The binder covered a surface of a Vibrio superfamily II DNA and RNA helicase where aromatic and aliphatic side chains on neighboring strands were bordered by helices and loops bearing polar and charged groups.

Target sequence: MHFNTTYDSTPANLAHHLMSDNSFSLLAKASAAPKWVLFTAQTELPERDYFVKHHVECEKVVQLKPSNQHNEMEVVIRALTNGNASAVVASDNFDANAKAQLLSLAERSNCCLIFTGTTKALLH

Starting binder, a 66-residue minibinder: MSERERLIERIWKILKKAGIPDGVSKEDIRKQLEKQAARIKSNDLLRMMLEDFKFLGDVEGEEDEQ

Backbone model:
């Protein structure tokens, strides 16, 4: 007998903190490596309860402060290539061509890249 | 102190100003930094980590100017 346990509850309209359950599962896998999970300054850091629910190691999660010298794309490129992060969470404020380039870089770097919206994006 | 220890301390100074999840202390992040640094065999990787954290979210990077 099967429980009704489909986990397809992550629609495109993000209901909480603009991240899906699938994104948290990817972060959990990434956080098992001895590397950082980095959120850019342009993202909103989820509540601990969501990290704990999805088994993300919270002690590896760091949200960066805004850079005075580098835009978010430059920050993401460096974070993906530095070898010190297993996951990077960035805002969704990139055009499709930029996202494709960043996702290709993440794959080549063995680093998980996740794009997330913000409450500020909802207000625009 | 060794170069390795100096690099770890400089990275920590940047990380203690970073955002962290609720219920995680700054000391928890320090312990994580030391754990990850123990897995890094080369000071070149620590130098890259320092430069990357300076690049990614620098609010106090002047101390690393020569």
């Amino acid at each position: 007998m099967h429980f009704n346990t489909t986990y397809d509850s992550t629609p495109a309209n993000l209901a909480h903190h603009l991240m899906s359950d699938n994104s948290f599962s990817l972060l959990a896998k990434a956080s098992a490596a001895p590397k950082w999970v980095l959120f850019t300054a342009q993202t909103e850091l989820p509540e601990r309860d969501y990290f704990v629910k999805h088994h993300v190691e919270c002690e590896k999660v760091v949200q960066l402060k805004p850079s005075n010298q580098h835009n978010e794309m430059e920050v993401v490129i460096r974070a993906l290539t530095n070898g010190n992060a297993s996951a990077v969470v960035a805002s969704d404020n990139f055009d499709a061509n930029a996202k494709a380039q960043l996702l290709s870089l993440a794959e080549r770097s063995n680093c998980c890249l996740i794009f997330t919206g913000t409450t500020k994006a909802l207000l625009h | 102190m060794s170069e390795r220890e100096r690099l770890i301390e400089r990275i920590w100074k940047i990380l203690k100003k970073a955002g962290i999840p609720d219920g995680v202390s700054k000391e928890d992040i320090r312990k994580q930094l030391e754990k990850q640094a123990a897995r890094i065999k080369s000071n070149d990787l620590l130098r890259m980590m320092l430069e990357d954290f300076k690049f990614l979210g620098d609010v106090e990077g002047e101390e690393d100017e020569q």

All structures, and all gains, losses and neutral effects described here, were computed rather than measured. Each variant was compared with the parent sequence, meaning the best design up to that point.

Met49Thr shortened a side chain in the binder's third helix that rested against target Asn84. If this mutation were made, binding would probably be severely compromised. No reliable bound arrangement emerged, and so modest an original contact did not explain so large an effect.

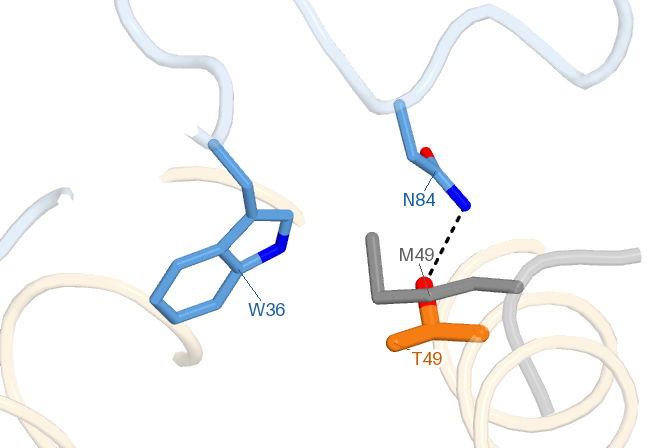
Met49Thr near target Trp36 and Asn84, with the old side chain in gray, the new one in orange and target residues in blue. Throughout, dashed lines are the polar contacts of just the one model drawn; a bond that most other predictions lack is treated as absent in the text.

Ile29Gln/Gln36Gly altered the second helix, where Ile29 lay against target Trp36, Glu59 and Val62, and binder Gln36 touched target Pro34 and Lys35 and hydrogen-bonded to Trp36. For this variant, predicted binding deteriorated sharply, and the complex could not be modelled with confidence. Both mutations plausibly stripped support from around the target tryptophan, but their effects could not be separated.

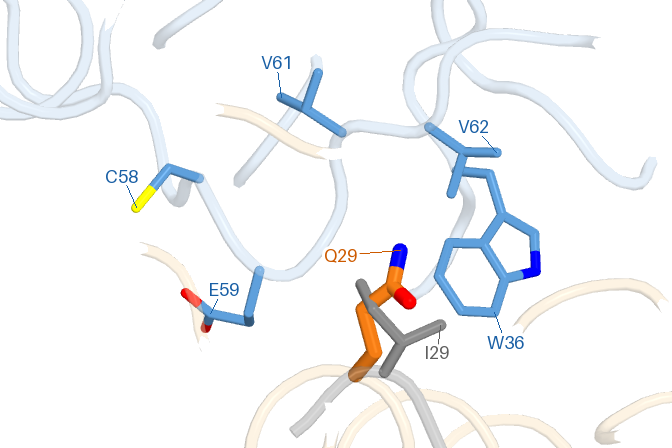
Ile29Gln with target Trp36, Cys58, Glu59, Val61 and Val62.

Gly23Glu added an acidic side chain to a binder loop that only grazed target Arg48. The mutation was predicted to weaken the interaction greatly. No dependable placement was found despite the complementary charges, suggesting that the loop needed the small size or backbone freedom of glycine.

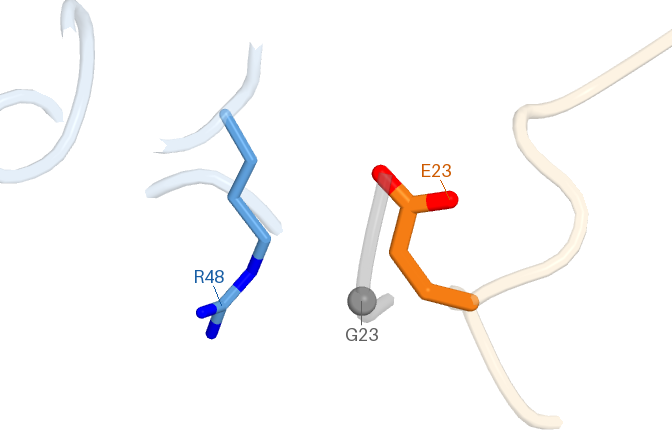
Gly23Glu beside target Arg48.

Leu56Pro replaced a third-helix leucine nestled among target Leu64, Val75, Arg78 and Ala79. With proline included, the binder was expected to fall far short of the parent sequence. Its position on the target became uncertain. Proline lacks both the reach of leucine and a backbone amide hydrogen, so it probably emptied a hydrophobic site and distorted the helix.

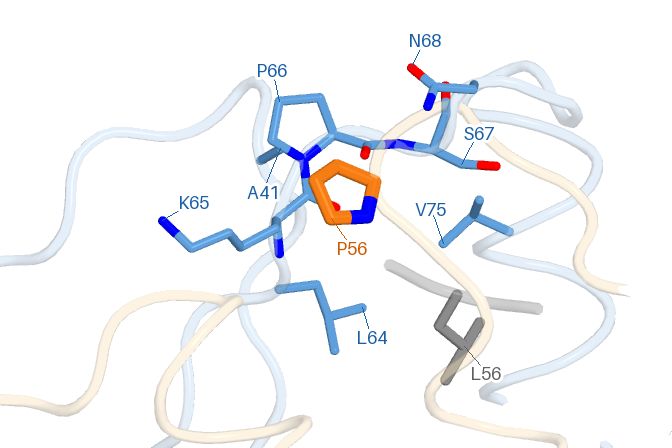
Leu56Pro superimposed on the parent complex, near target Leu64, Lys65 and Val75.

Gly57Asp changed the next residue, which made only glancing contact with target Lys65, Pro66 and Ser67. Were this mutation made, binding would probably be badly impaired. The model gave no trustworthy complex, perhaps because a short, charged side chain was poorly accommodated so close to the target backbone.

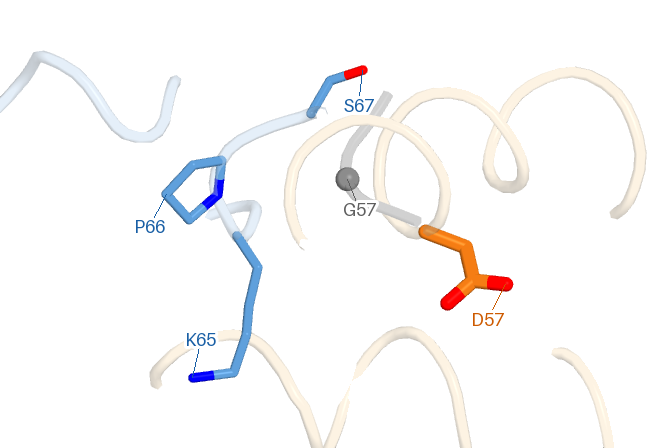
Gly57Asp superimposed on the parent complex, beside target Lys65, Pro66 and Ser67.

Ile20Trp/Val24Asp changed two loop residues: Ile20 brushed target Leu45 and Val61, while Val24 lay on Cys58 and Glu59. For this variant, binding probably persisted about unchanged, and the parent sequence was retained. Trp20 met target Val62, whereas Asp24 held no stable contact. Binder Lys17 also lost its hydrogen bond to target Lys65, and binder Pro21 its contact with Cys58. The new aromatic packing may have offset these losses.

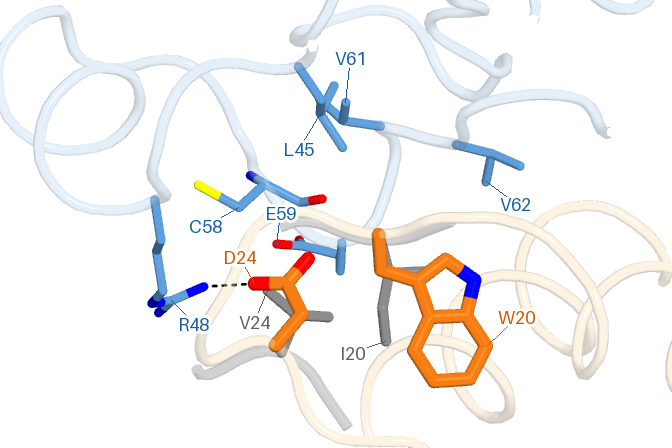
Ile20Trp/Val24Asp with target Leu45, Cys58, Glu59, Val61 and Val62.

Gly23Gln placed a neutral polar side chain at the loop position that skimmed target Arg48. It was computed to weaken the interaction substantially. Gln23 did settle against Arg48, but binder Pro21 left target Cys58. Since glutamine fared poorly too, negative charge was unlikely to be the whole problem with glutamate.

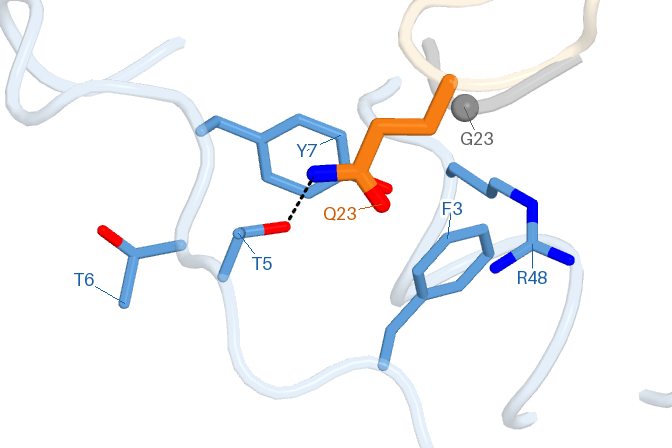
Gly23Gln near target Arg48, with the parent binder superimposed on the variant complex.

Gly19Glu altered a loop residue whose backbone hydrogen-bonded to the backbone of target Gln63. With glutamate included, the binder was expected to outbind the parent sequence, and the mutation was carried forward. The backbone bond survived, but binder Lys17 and Asp52 lost hydrogen bonds to target Lys65 and Asn82, respectively, and Pro21 parted from target Leu45. These contacts did not account for the gain.

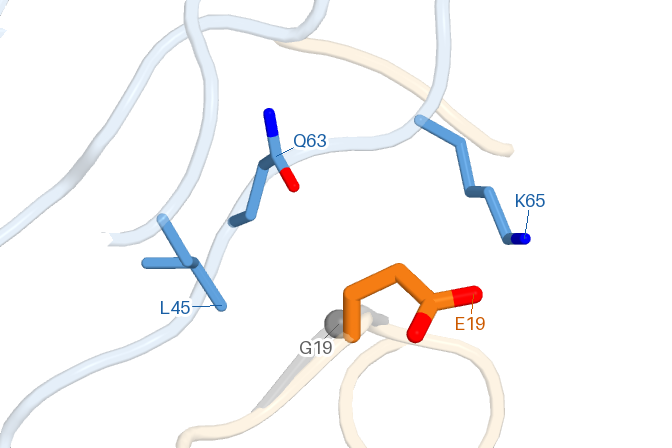
Gly19Glu with target Leu45, Gln63 and Lys65.

Gly23Ala added just a methyl group to the glycine at the edge of target Arg48. If it were introduced, binding would probably be heavily compromised. Ala23 touched Arg48, and no other contact changed. Such sensitivity to even a methyl group suggested a loop conformation that only glycine adopts easily.

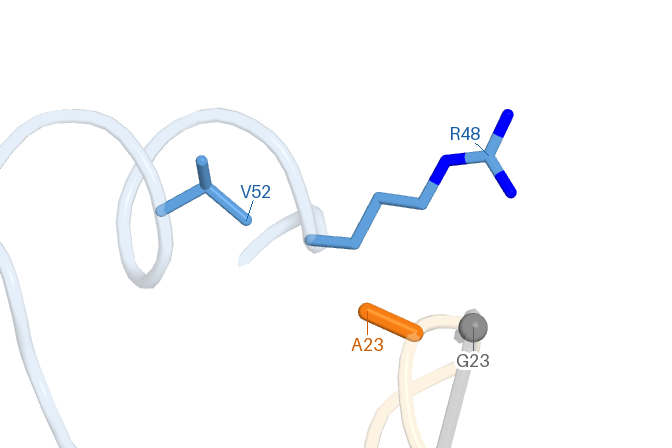
Gly23Ala with target Arg48 and Val52.

Asp52Tyr replaced a third-helix residue that formed a salt bridge with target Arg78, touched Asn82 and by this stage hydrogen-bonded to Asn84. For this variant, modelled binding deteriorated. Tyr52 spread over target Leu38, Ala79, Asn82 and Asn84, and binder Val24 gained contact with target Glu59. The broader packing apparently did not repay the lost charge pair and hydrogen bond.

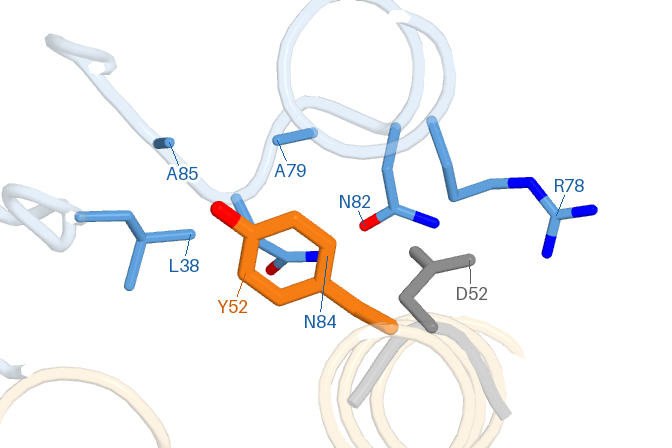
Asp52Tyr with target Leu38, Arg78, Ala79, Asn82 and Asn84.

Glu65Lys reversed a charge near the binder's C-terminus, at a residue with no lasting target contact. The mutation was predicted to leave the interaction essentially alone and was not adopted. The lysine likewise stayed clear of the target, consistent with a position outside the interface.

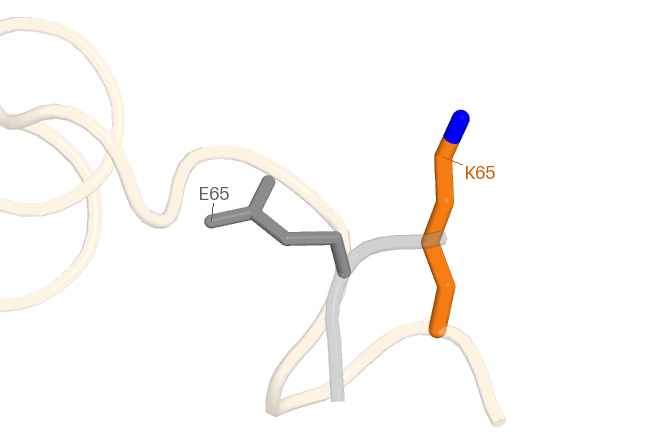
Glu65Lys, with the parent binder superimposed on the variant complex and no target residue close enough to draw.

Gly57Met put a long, nonpolar side chain where glycine lightly touched target Lys65, Pro66 and Ser67. With methionine present, the binder was expected to outperform the parent sequence, and this variant became the new parent. Met57 lay against target Leu64 and Lys65. Binder Pro21 regained target Leu45, and binder Asp58 hydrogen-bonded to the backbone of target Asn68. Unlike aspartate, flexible methionine could presumably reach and cover the nonpolar surface nearby.

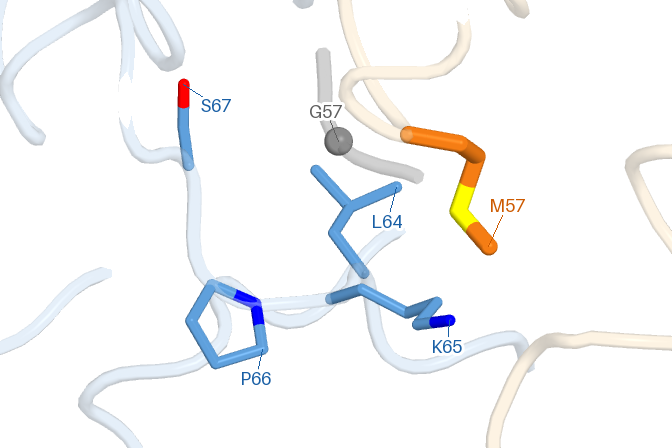
Gly57Met with target Leu64, Lys65, Pro66 and Ser67.

Gln36Leu/Met57Gln exchanged polarity at two sites. Binder Gln36 touched target Pro34 and hydrogen-bonded to Trp36 and the Lys35 backbone, while Met57 covered target Leu64 and Lys65. If both mutations were made, binding would probably be reduced. Leu36 kept the packing but lost the hydrogen bonds. Gln57 still touched Leu64 and bonded to the Lys65 backbone, and binder Asp58 reached target Gln69. Either the missing bonds at position 36 or the more polar residue 57 could have been responsible.

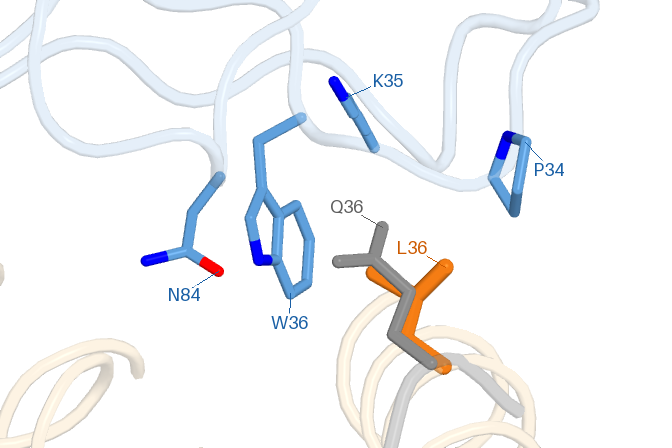
Gln36Leu with target Pro34, Lys35, Trp36 and Asn84.

Pro21Val/Met49Thr changed the loop proline lying on target Leu45, Arg48, Phe51 and Val61, together with the methionine beside target Asn84. For this variant, predicted binding improved, and both mutations were kept. Val21 traded Leu45 for Cys58, Thr49 hydrogen-bonded to Asn84, and binder Val24 picked up target Glu59. Valine may have fitted the largely hydrophobic patch better. However, it was never tested alone, and the parent had changed since Met49Thr fared so poorly by itself, so neither mutation could be credited individually.

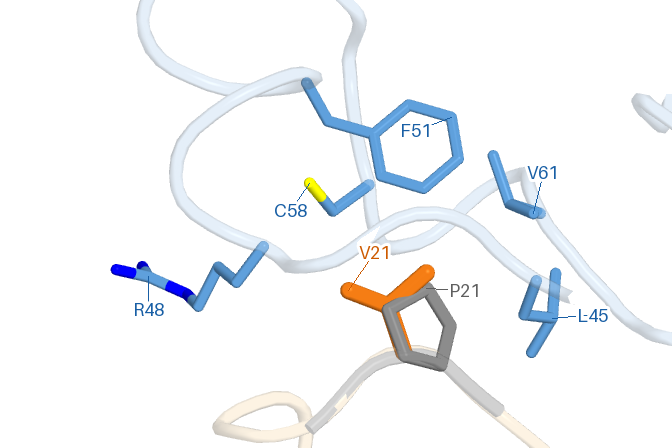
Pro21Val with target Leu45, Arg48, Phe51, Cys58 and Val61.

Gln36Trp put a bulky ring in place of the binder glutamine that touched target Pro34 and hydrogen-bonded to Lys35 and Trp36. It was computed to weaken the interaction. The new tryptophan contacted target Trp36 and Asn84 but gave up Pro34, Lys35 and the hydrogen bonds, while binder Phe55 gained target Val75. This single mutation supported the inference that the glutamine's polar contacts mattered more than bulk.

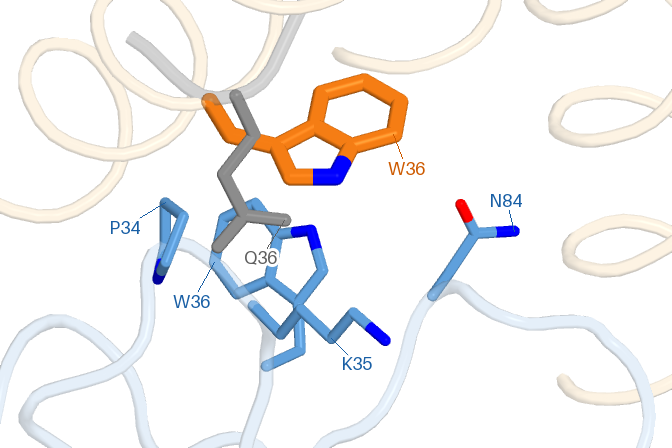
Binder Gln36Trp with target Pro34, Lys35, Trp36 and Asn84.

Ala18Glu/Phe55Arg introduced charges at a loop alanine resting on target Val62 and a third-helix phenylalanine lying across target His70, Glu74 and Arg78. With both included, the binder was expected to underperform the parent sequence by a wide margin. No convincing complex was obtained. Glu18 may have been unsuited to a nonpolar contact, or Arg55 may have been repelled by Arg78; the pair did not distinguish these possibilities.

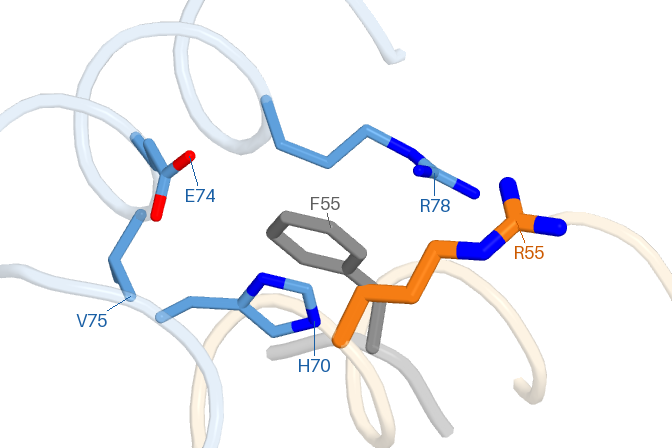
Phe55Arg superimposed on the parent complex, with target His70, Glu74, Val75 and Arg78.

The best design carried Gly19Glu/Pro21Val/Met49Thr/Gly57Met. Its interface was modelled with confidence, and it was predicted to bind far better than the starting binder.

Final sequence: MSERERLIERIWKILKKAEIVDGVSKEDIRKQLEKQAARIKSNDLLRMTLEDFKFLMDVEGEEDEQ

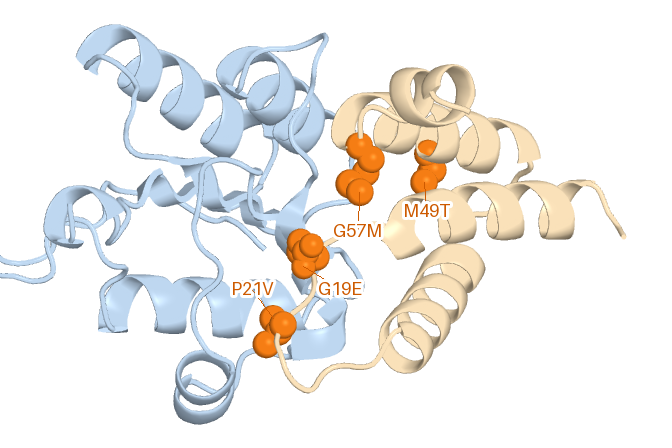
The final complex, with the target in pale blue, the binder in pale orange and side chains that differ from the start as orange spheres.

Overall, the predictions favored nonpolar cover of the target's exposed hydrophobic residues, flanked by matched polar contacts. Binder Leu15, Ile29, Leu33 and Phe53 surrounded target Trp36, Val21 lay on target Phe51 and Val61, and Leu56 and Met57 covered target Leu64. The polar anchors were a glutamine at binder position 36 bonding to target Lys35 and Trp36, an aspartate at 52 paired with target Arg78, and a backbone bond from Glu19 to target Gln63. Thr49 was favored only in the later background, alongside Val21. The predictions argued against replacing Gly23, placing proline at 56 or aspartate at 57, exchanging Gln36 or Asp52 for aromatic bulk, and charging positions 18 and 55 together.